# Side-chain changes in a minibinder against a Rhodoferax PEP-CTERM protein

The target is a PEP-CTERM protein-sorting domain-containing protein from Rhodoferax.

Target sequence: MRLLTKLLATSAIAFAGMAQATVVTFEDLHGQSALASNYAGLTWGNGWTYYDWAQSSYNASSGNVRIYNYNPAKDFFKFSSDVVFDGAFFAGFDGATFQLYNNGQLVHTSSTLGLSSTPTFLSSGYGGLIDEVRLLANNGQFVMDDVTYHSVAVARDVANAVPEPSSLALMGLGLVGLMAVRRRVKT

Starting binder: EELSEEELIALIKLEAEELFDESIDDVTLVQVEREDDRYQVTFYTEVDGEKRYRPMAVDKSELEEL

Predicted starting complex, target first:
């Protein structure tokens, strides 16, 4: 019973991560234009630009649409609430590095990914909460796609929980709700 | 019917000013890929000694009809 509960909790953590993960693919955008400063509920620095036409060296990791920013002083995006930032795919030249901030404080710097024409995921390498990502990249010679982050679900410590009857019912409904939302949200 | 480099740069400036809503000066071409009715380019401009690279598609079809 406890082993089965641990397996379910482990599966729930993996599913909660996937169910809570948001992937910004940009695929609802067409043509080429400035990215809206509030696109996908984030706050984007000025100069982020999307495009959907094929260009060697700058392949998208999903679909056809990816973004770049020509202004290195504005290579940032912010979350409306604290999140765990997982990373994004990059293609282009030179390298890309994340600097992760929480409340104006630098809390982590990622490794540097060497870029190529093949979209490659750069992990943030940080499991803590952040509200801002600043990108170090070379003069806008990059594209970014599939920006991935997840909200911290309200975790119940199953091993240490002292549940009330109503709390168990609410958690059951919450898990069902998360699974339903995950089914509807495709990337 | 191919645009000269000067003509292409002039067209890039017009389209880029619309796309980025800013004045674009001193375009330097880095990469040009030609399609039937458009150019797919990357160019840079310099701002305060810093190169700013921009990919962009530039439509040529309407300008070539009389």
């Amino acid at each position: 019973m406890r082993l089965l509960t641990k397996l379910l909790a482990t599966s729930a953590i993996a599913f909660a991560g996937m169910a809570q993960a948001t992937v910004v693919t940009f695929e609802d955008l067409h043509g080429q234009s400035a990215l809206a400063s509030n696109y996908a509920g984030l706050t984007w620095g000025n100069g982020w630009t999307y495009y959907d036409w094929a260009q060697s060296s700058y392949n998208a990791s999903s679909g056809n649409v990816r973004i770049y920013n020509y202004n290195p002083a504005k290579d940032f995006f912010k979350f409306s609430s604290d999140v765990v930032f997982d990373g994004a795919f990059f293609a282009g030249f030179d390298g890309a590095t994340f600097q992760l901030y929480n409340n104006g404080q630098l809390v982590h710097t990622s490794s540097t990914l060497g870029l190529s024409s093949t979209p490659t995921f750069l992990s943030s390498g940080y499991g803590g909460l952040i509200d801002e990502v600043r990108l170090l990249a070379n003069n806008g010679q990059f594209v970014m796609d599939d920006v991935t982050y997840h909200s911290v679900a309200v975790a119940r410590d199953v091993a240490n929980a002292v549940p009330e009857p109503s709390s168990l019912a609410l958690m059951g409904l919450g898990l069902v709700g998360l699974m339903a939302v995950r089914r509807r949200v495709k990337t | 019917e191919e645009l000269s480099e000067e003509e292409l740069i002039a067209l890039i400036k017009l389209e880029a000013e619309e796309l980025f809503d800013e004045s674009i000066d001193d375009v330097t071409l880095v990469q040009v890929e030609r399609e039937d009715d458009r150019y797919q380019v990357t160019f840079y401009t310099e701002v305060d000694g810093e190169k700013r690279y921009r990919p962009m598609a530039v439509d040529k079809s309407e300008l070539e009809e009389l």

All structures and effects on binding described here come from computation, with no experimental measurement behind them.

## The binder's third strand and N-terminus

Arg54→Lys, in the binder's third strand, is predicted to impair binding. Arginine lies against target Tyr70, whereas the lysine variant cannot be docked with confidence. Both are positive, so arginine's flat guanidinium group may be what suits the aromatic ring. The starting design remains the incumbent, the best so far.

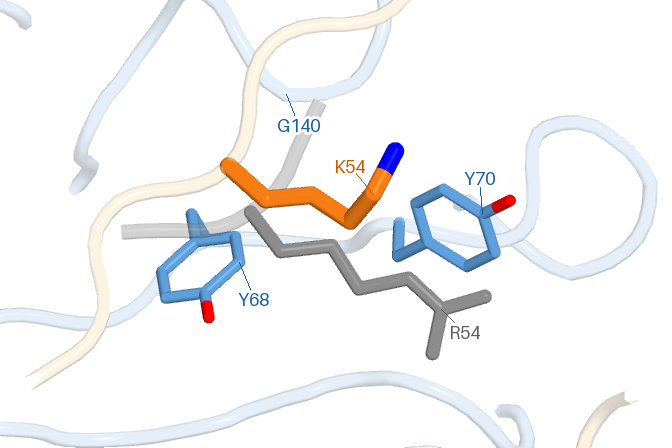
Arg54→Lys near target Tyr68, Tyr70 and Gly140, with the old side chain gray, the new one orange and target residues blue. Here and below, any dashes link polar atoms that lie close in one sampled model; some don't hold up in repeat predictions, and the text doesn't count them.

Met56→Leu, on the same strand, is predicted to stabilize the complex greatly and becomes the incumbent. Either side chain only grazes target Gln32 and Trp53. Elsewhere, binder Tyr53 gains contact with target Gly140, while binder Pro55 loses its backbone hydrogen bond to target Tyr68. These changes hardly explain so large a gain, though the less flexible leucine might steady the strand.

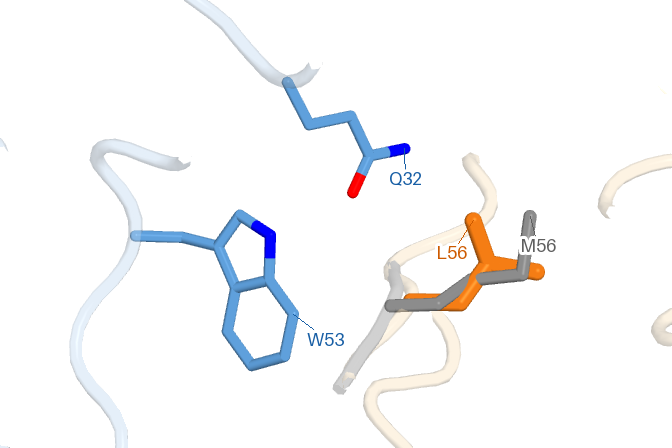
Met56→Leu beside target Gln32 and Trp53.

Glu2→Asp leaves predicted binding about the same and is not kept. Neither acid, out in the binder's N-terminal loop, makes lasting contact with the target.

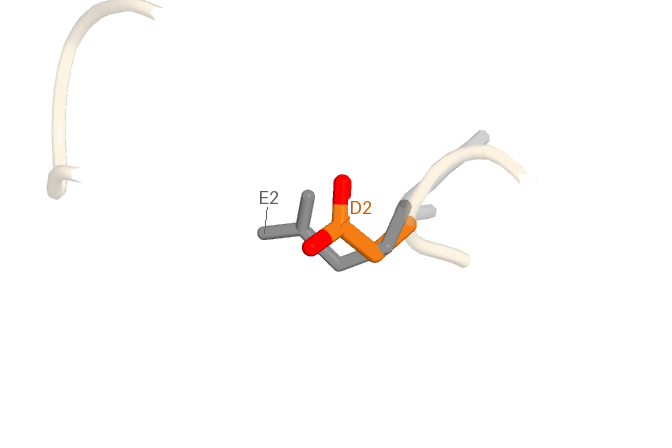
Glu2→Asp, with no target residue near enough to draw.

## Facing the target's Trp53–Ser56 loop

Gln40→Leu, in the binder's second strand, is expected to hurt and is dropped. Leucine still rests on target Trp53, but it cannot reproduce glutamine's hydrogen bond to the backbone of target Ala54. Binder Arg54 also loses contact with target Tyr68. In this setting, the polar amide seems worth more than extra hydrophobicity.

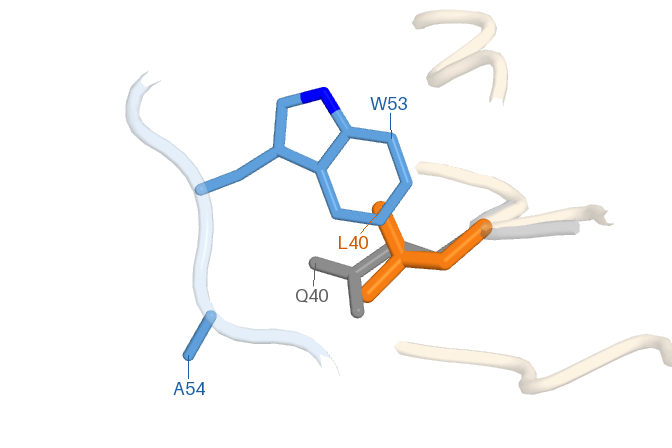
Gln40→Leu beside target Trp53 and Ala54.

With Glu33→Leu, in the first strand, the binder is predicted to bind much worse, so the incumbent stands. Glutamate only brushes target Ala54 and Ser56, and leucine makes no stable contact. The binder shifts, and its Gln40 loses the bond to target Ala54. A polar group here may help seat the sheet against the loop, despite its sparse contacts.

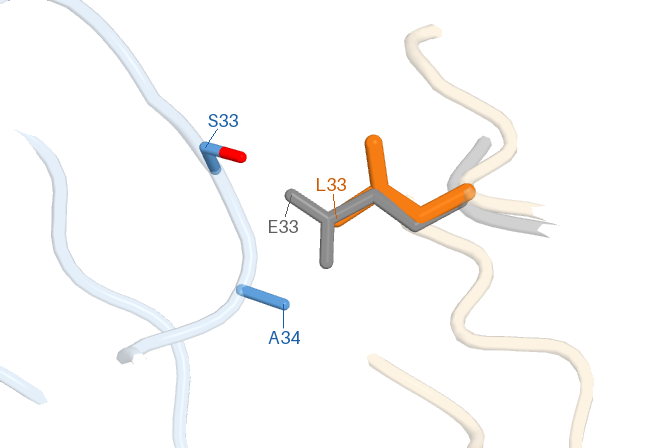
Glu33→Leu with target Ser33 and Ala34, the earlier binder superimposed on the new pose.

## Around the target's tyrosines and Asn139

Glu22→Tyr + Glu50→Thr + Arg54→Val is predicted to destabilize the complex severely and is discarded. In the incumbent, loop residue Glu22 hydrogen-bonds to target Tyr70. On the third strand, Glu50 touches target Pro72 and bonds to Asn139, while Arg54 lies against target Tyr68 and Tyr70. The variant has no reliable binding arrangement. That echoes the lysine result at position 54, but any of the three substitutions could be responsible.

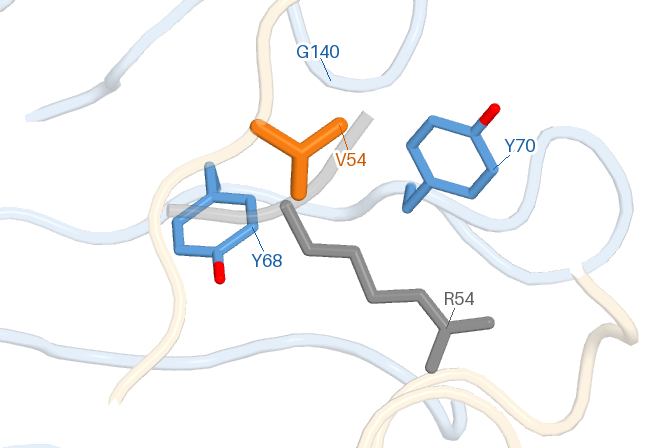
Arg54→Val near target Tyr68, Tyr70 and Gly140.

Pro55→His, in the third strand, is predicted to improve binding and is carried forward. Proline sits against target Tyr51, Trp53 and Tyr68. Histidine keeps those neighbors, reaches target Tyr58, and hydrogen-bonds to target Gln55 and the backbone of Gly140. The binder's backbone bond to target Tyr68 also returns. A ring with polar nitrogens plausibly suits this pocket, where aromatic walls adjoin hydrogen-bonding groups. The gain comes even though binder Gln40 loses its bond to target Ala54.

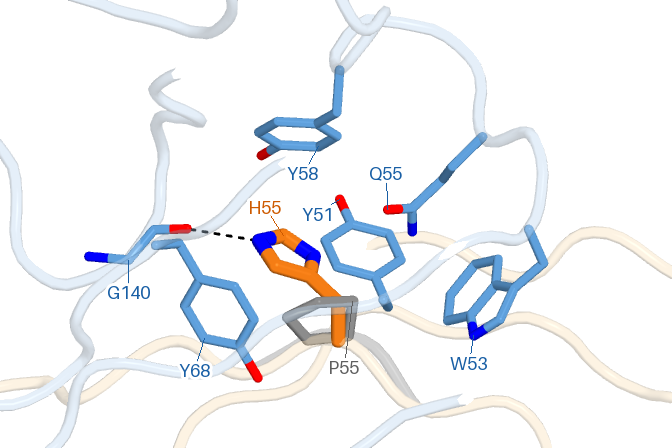
Pro55→His among target Tyr51, Trp53, Gln55, Tyr58, Tyr68 and Gly140.

Gln40→Tyr + Thr42→Ser + Arg52→Phe makes little predicted difference and is not adopted. On the second strand, tyrosine keeps the contact with target Trp53 and serine keeps the hydrogen bond to target Gln55. On the third, phenylalanine extends arginine's contact with target Tyr70 to Asn71 and Pro72. However, binder Glu50 leaves target Pro72 and binder His55 loses its bond to target Gln55, so gains and losses may cancel.

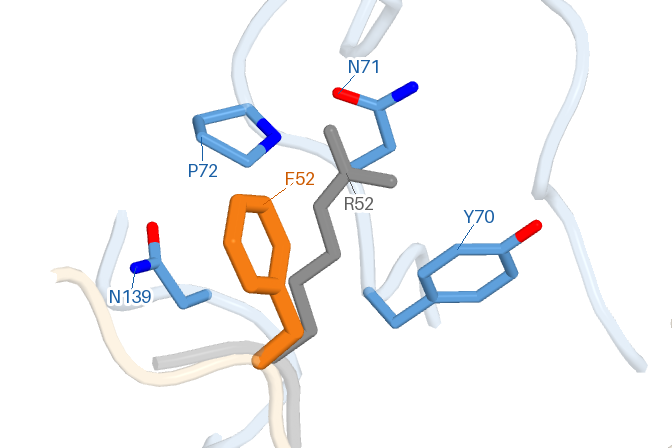
Arg52→Phe beside target Tyr70, Asn71, Pro72 and Asn139.

Lys51→Arg is expected neither to help nor to hurt, and lysine stays. This third-strand residue bonds to target Asn139 through its own backbone, which works with either side chain.

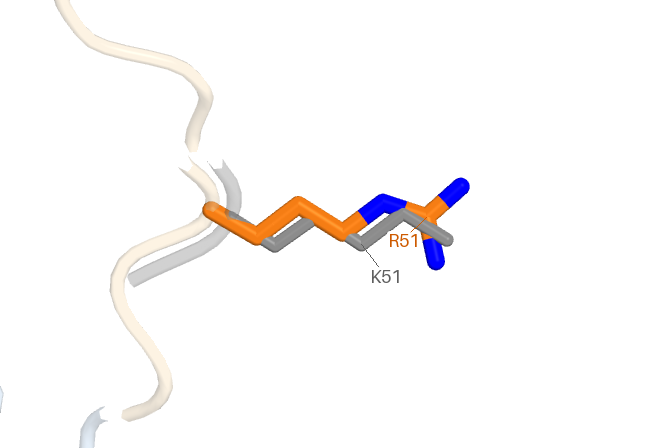
Lys51→Arg, with no target residue close enough to be shown.

Predicted binding is also essentially unchanged by Arg52→Gln, which is set aside. Glutamine lies against target Tyr70 as arginine does, suggesting that this contact needs no positive charge.

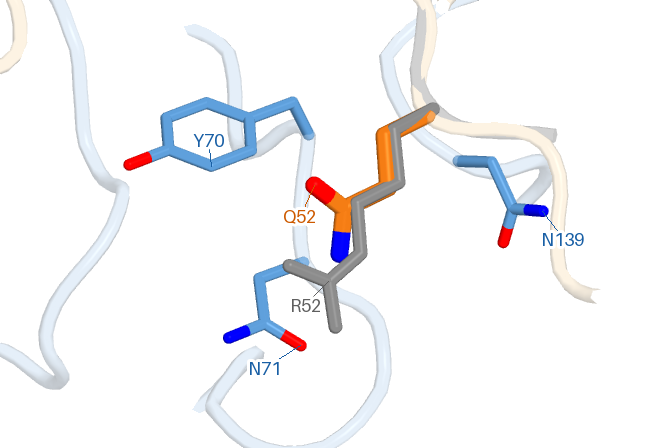
Arg52→Gln near target Tyr70, Asn71 and Asn139.

## Target Gln32 and the central pocket

Ala57→Pro, in the third strand, is predicted to impair binding sharply and is rejected. Alanine touches target Trp53 and makes a backbone hydrogen bond to target Gln32. Proline touches both but loses the bond, probably because it has no backbone NH to donate. Binder His55 also comes away from target Trp53, and new contacts from binder Glu33 to target Gln55 and Ser56 do not compensate.

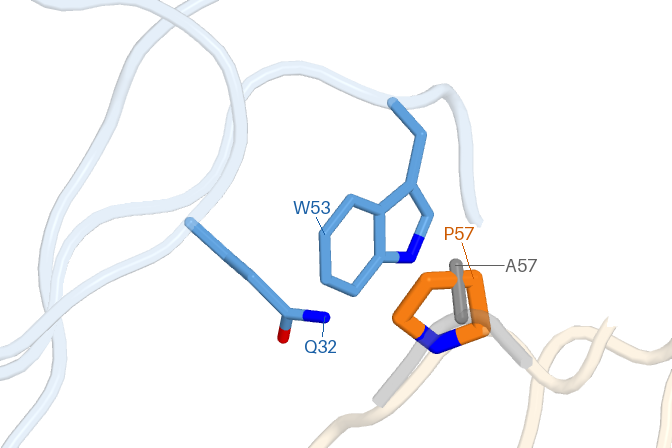
Ala57→Pro beside target Gln32 and Trp53.

Leu19→Val + Gln40→Leu + Thr42→Val is predicted to bind better and takes over as the incumbent. In the first helix, Val19 keeps leucine's contacts with target Gln32 and Ser33. Leu40 stays on target Trp53, and Val42 trades threonine's hydrogen bond to target Gln55 for nonpolar contact with target Tyr58. Binder Glu15 gains a bond to target Gln32, binder His55 gains one to target Tyr51, and binder Glu33 settles against target Ser56.

No single substitution can be credited. Gln40→Leu, unfavorable earlier, may be affordable now because glutamine's bond to target Ala54 had already gone when His55 arrived.

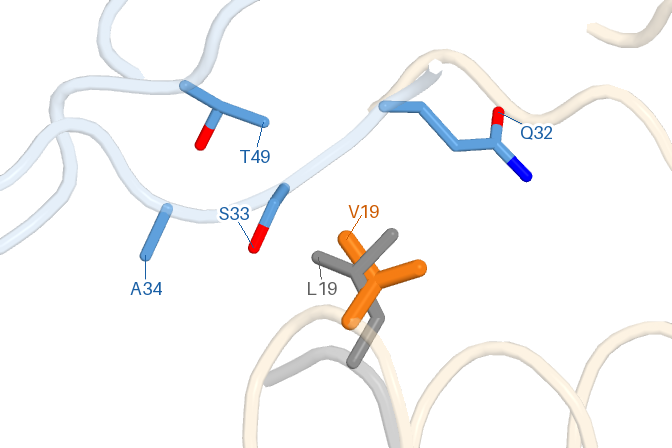
Leu19→Val near target Gln32, Ser33, Ala34 and Thr49.

His55→Arg is predicted to destabilize the complex, so histidine is retained. Arginine keeps most of the pocket contacts but loses the hydrogen bond to target Tyr51 and the close fit against target Gln55. Binder Gln31 and Glu33 lose their bonds to the backbone of target Ser56, although binder Val19 gains a backbone bond with target Ala34. The longer side chain may nudge the sheet away from that loop.

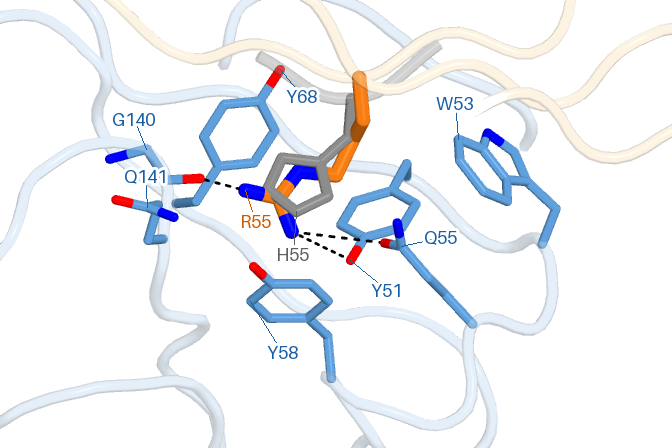
His55→Arg among target Tyr51, Trp53, Gln55, Tyr58, Tyr68, Gly140 and Gln141.

Glu15→Lys + Arg52→His + Glu64→Asp comes out about level in predicted binding, and the incumbent is unchanged. In the first helix, lysine gives up glutamate's hydrogen bond to target Gln32 and scarcely reaches it. His52 adds target Asn71 and Pro72 to the Tyr70 contact, while position 64, in the second helix, stays clear of the target. The changes may offset each other, or each may matter little.

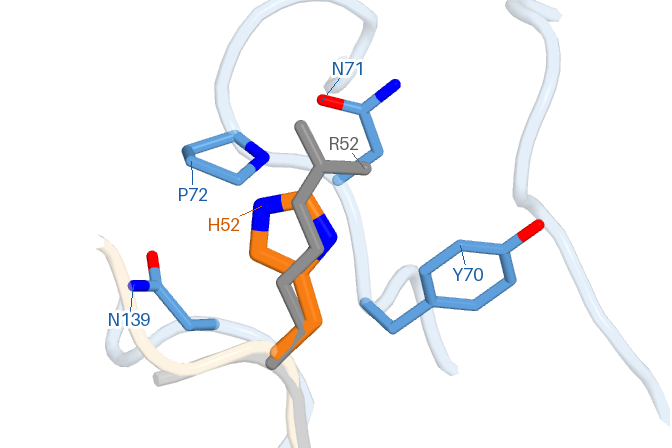
Arg52→His beside target Tyr70, Asn71, Pro72 and Asn139.

Val19→Ala + Arg54→Trp + Leu56→Glu is expected to hurt badly and goes no further. Alanine loses valine's contacts with target Gln32 and Ser33. Tryptophan stays on target Tyr70 and also meets target Leu178, while Glu56 and the backbone of binder His55 bond to target Gln32. But the binder moves, separating its Glu15 from target Gln32 and its Phe20 from target Thr49 and Tyr70. Losing the first helix's grip probably outweighs the new contacts, though the cause cannot be pinned on one substitution.

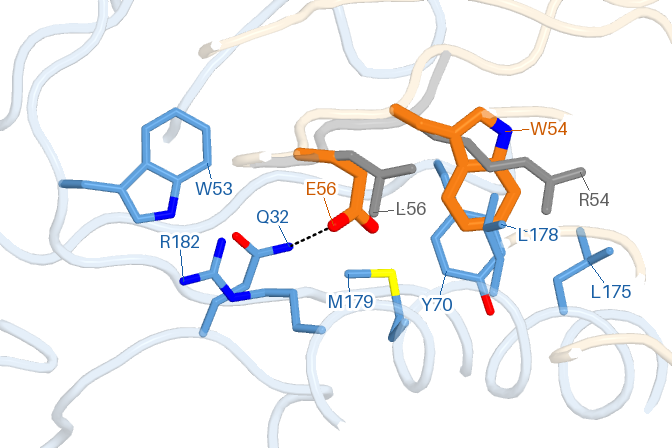
Arg54→Trp and Leu56→Glu with target Gln32, Trp53, Tyr70 and Leu178, the earlier binder overlaid on the new pose.

## The Asn139 and Ser56 edges

Lys51→Arg, now on the current incumbent, again has no appreciable predicted effect and is not kept. The backbone bond to target Asn139 persists with either residue.

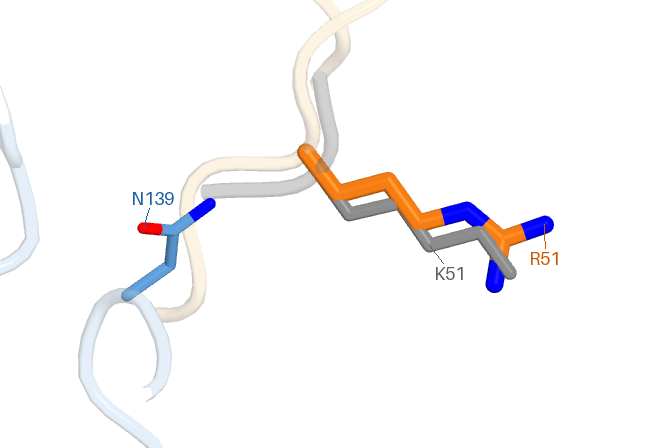
Lys51→Arg near target Asn139.

Glu33→Arg is predicted to bind far worse and is dropped. By this stage, glutamate nestles against target Ser56 and hydrogen-bonds to both its side chain and its backbone. With arginine, the binder docks differently and forms a salt bridge to target Asp82. Neither arginine nor leucine can accept hydrogen bonds as a carboxylate does, which may be why both fare poorly here.

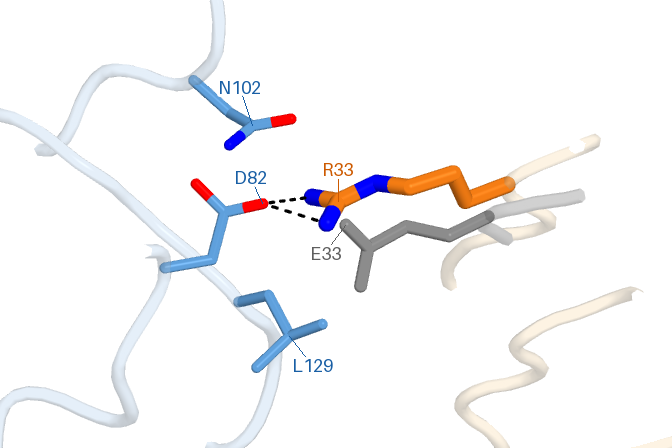
Glu33→Arg with target Asp82, Asn102 and Leu129, the earlier binder superimposed on the new pose.

## What the target asks of a binder

The best design overall carries Leu19→Val + Gln40→Leu + Thr42→Val + Pro55→His + Met56→Leu. Its interface is modelled with confidence, and it is predicted to bind far better than the starting design.

Final binder: EELSEEELIALIKLEAEEVFDESIDDVTLVQVEREDDRYLVVFYTEVDGEKRYRHLAVDKSELEEL

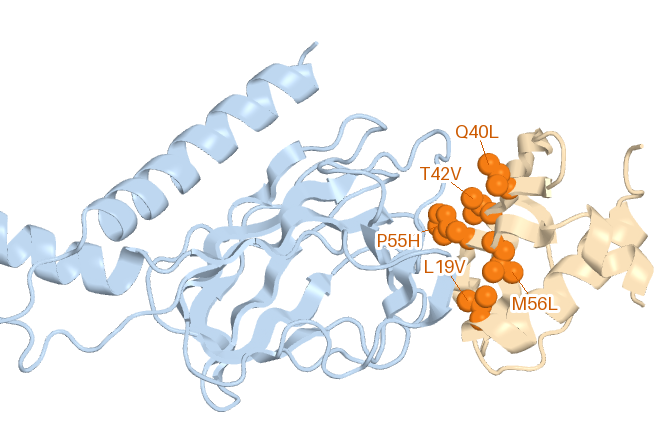
The final complex, with the target pale blue, the binder pale orange and the side chains that differ from the start as orange spheres.

The predictions favor a binder anchored by its third strand. Histidine at 55 suits the pocket of target Tyr51, Trp53, Tyr58 and Tyr68 better than proline or arginine does, offering both a ring and hydrogen bonds. Arginine is preferred at 54, against target Tyr70, and leucine over methionine at 56. Backbone bonds from binder Lys51 and Tyr53 to target Asn139, and from binder Ala57 to target Gln32, hold the strand along its length.

Around that core, the models favor glutamate at 33 for target Ser56. Nonpolar Leu40 and Val42 against target Trp53 and Tyr58, and Val19 against target Gln32 and Ser33, are supported as a group, with binder Phe20 covering target Thr49 and Tyr70. Binder positions 2, 51 and 52 tolerate the replacements tried.

The predictions argue against proline at 57, leucine or arginine at 33, replacing Arg54 even with lysine, and removing the amide at 40 while it still bonds to the target's backbone.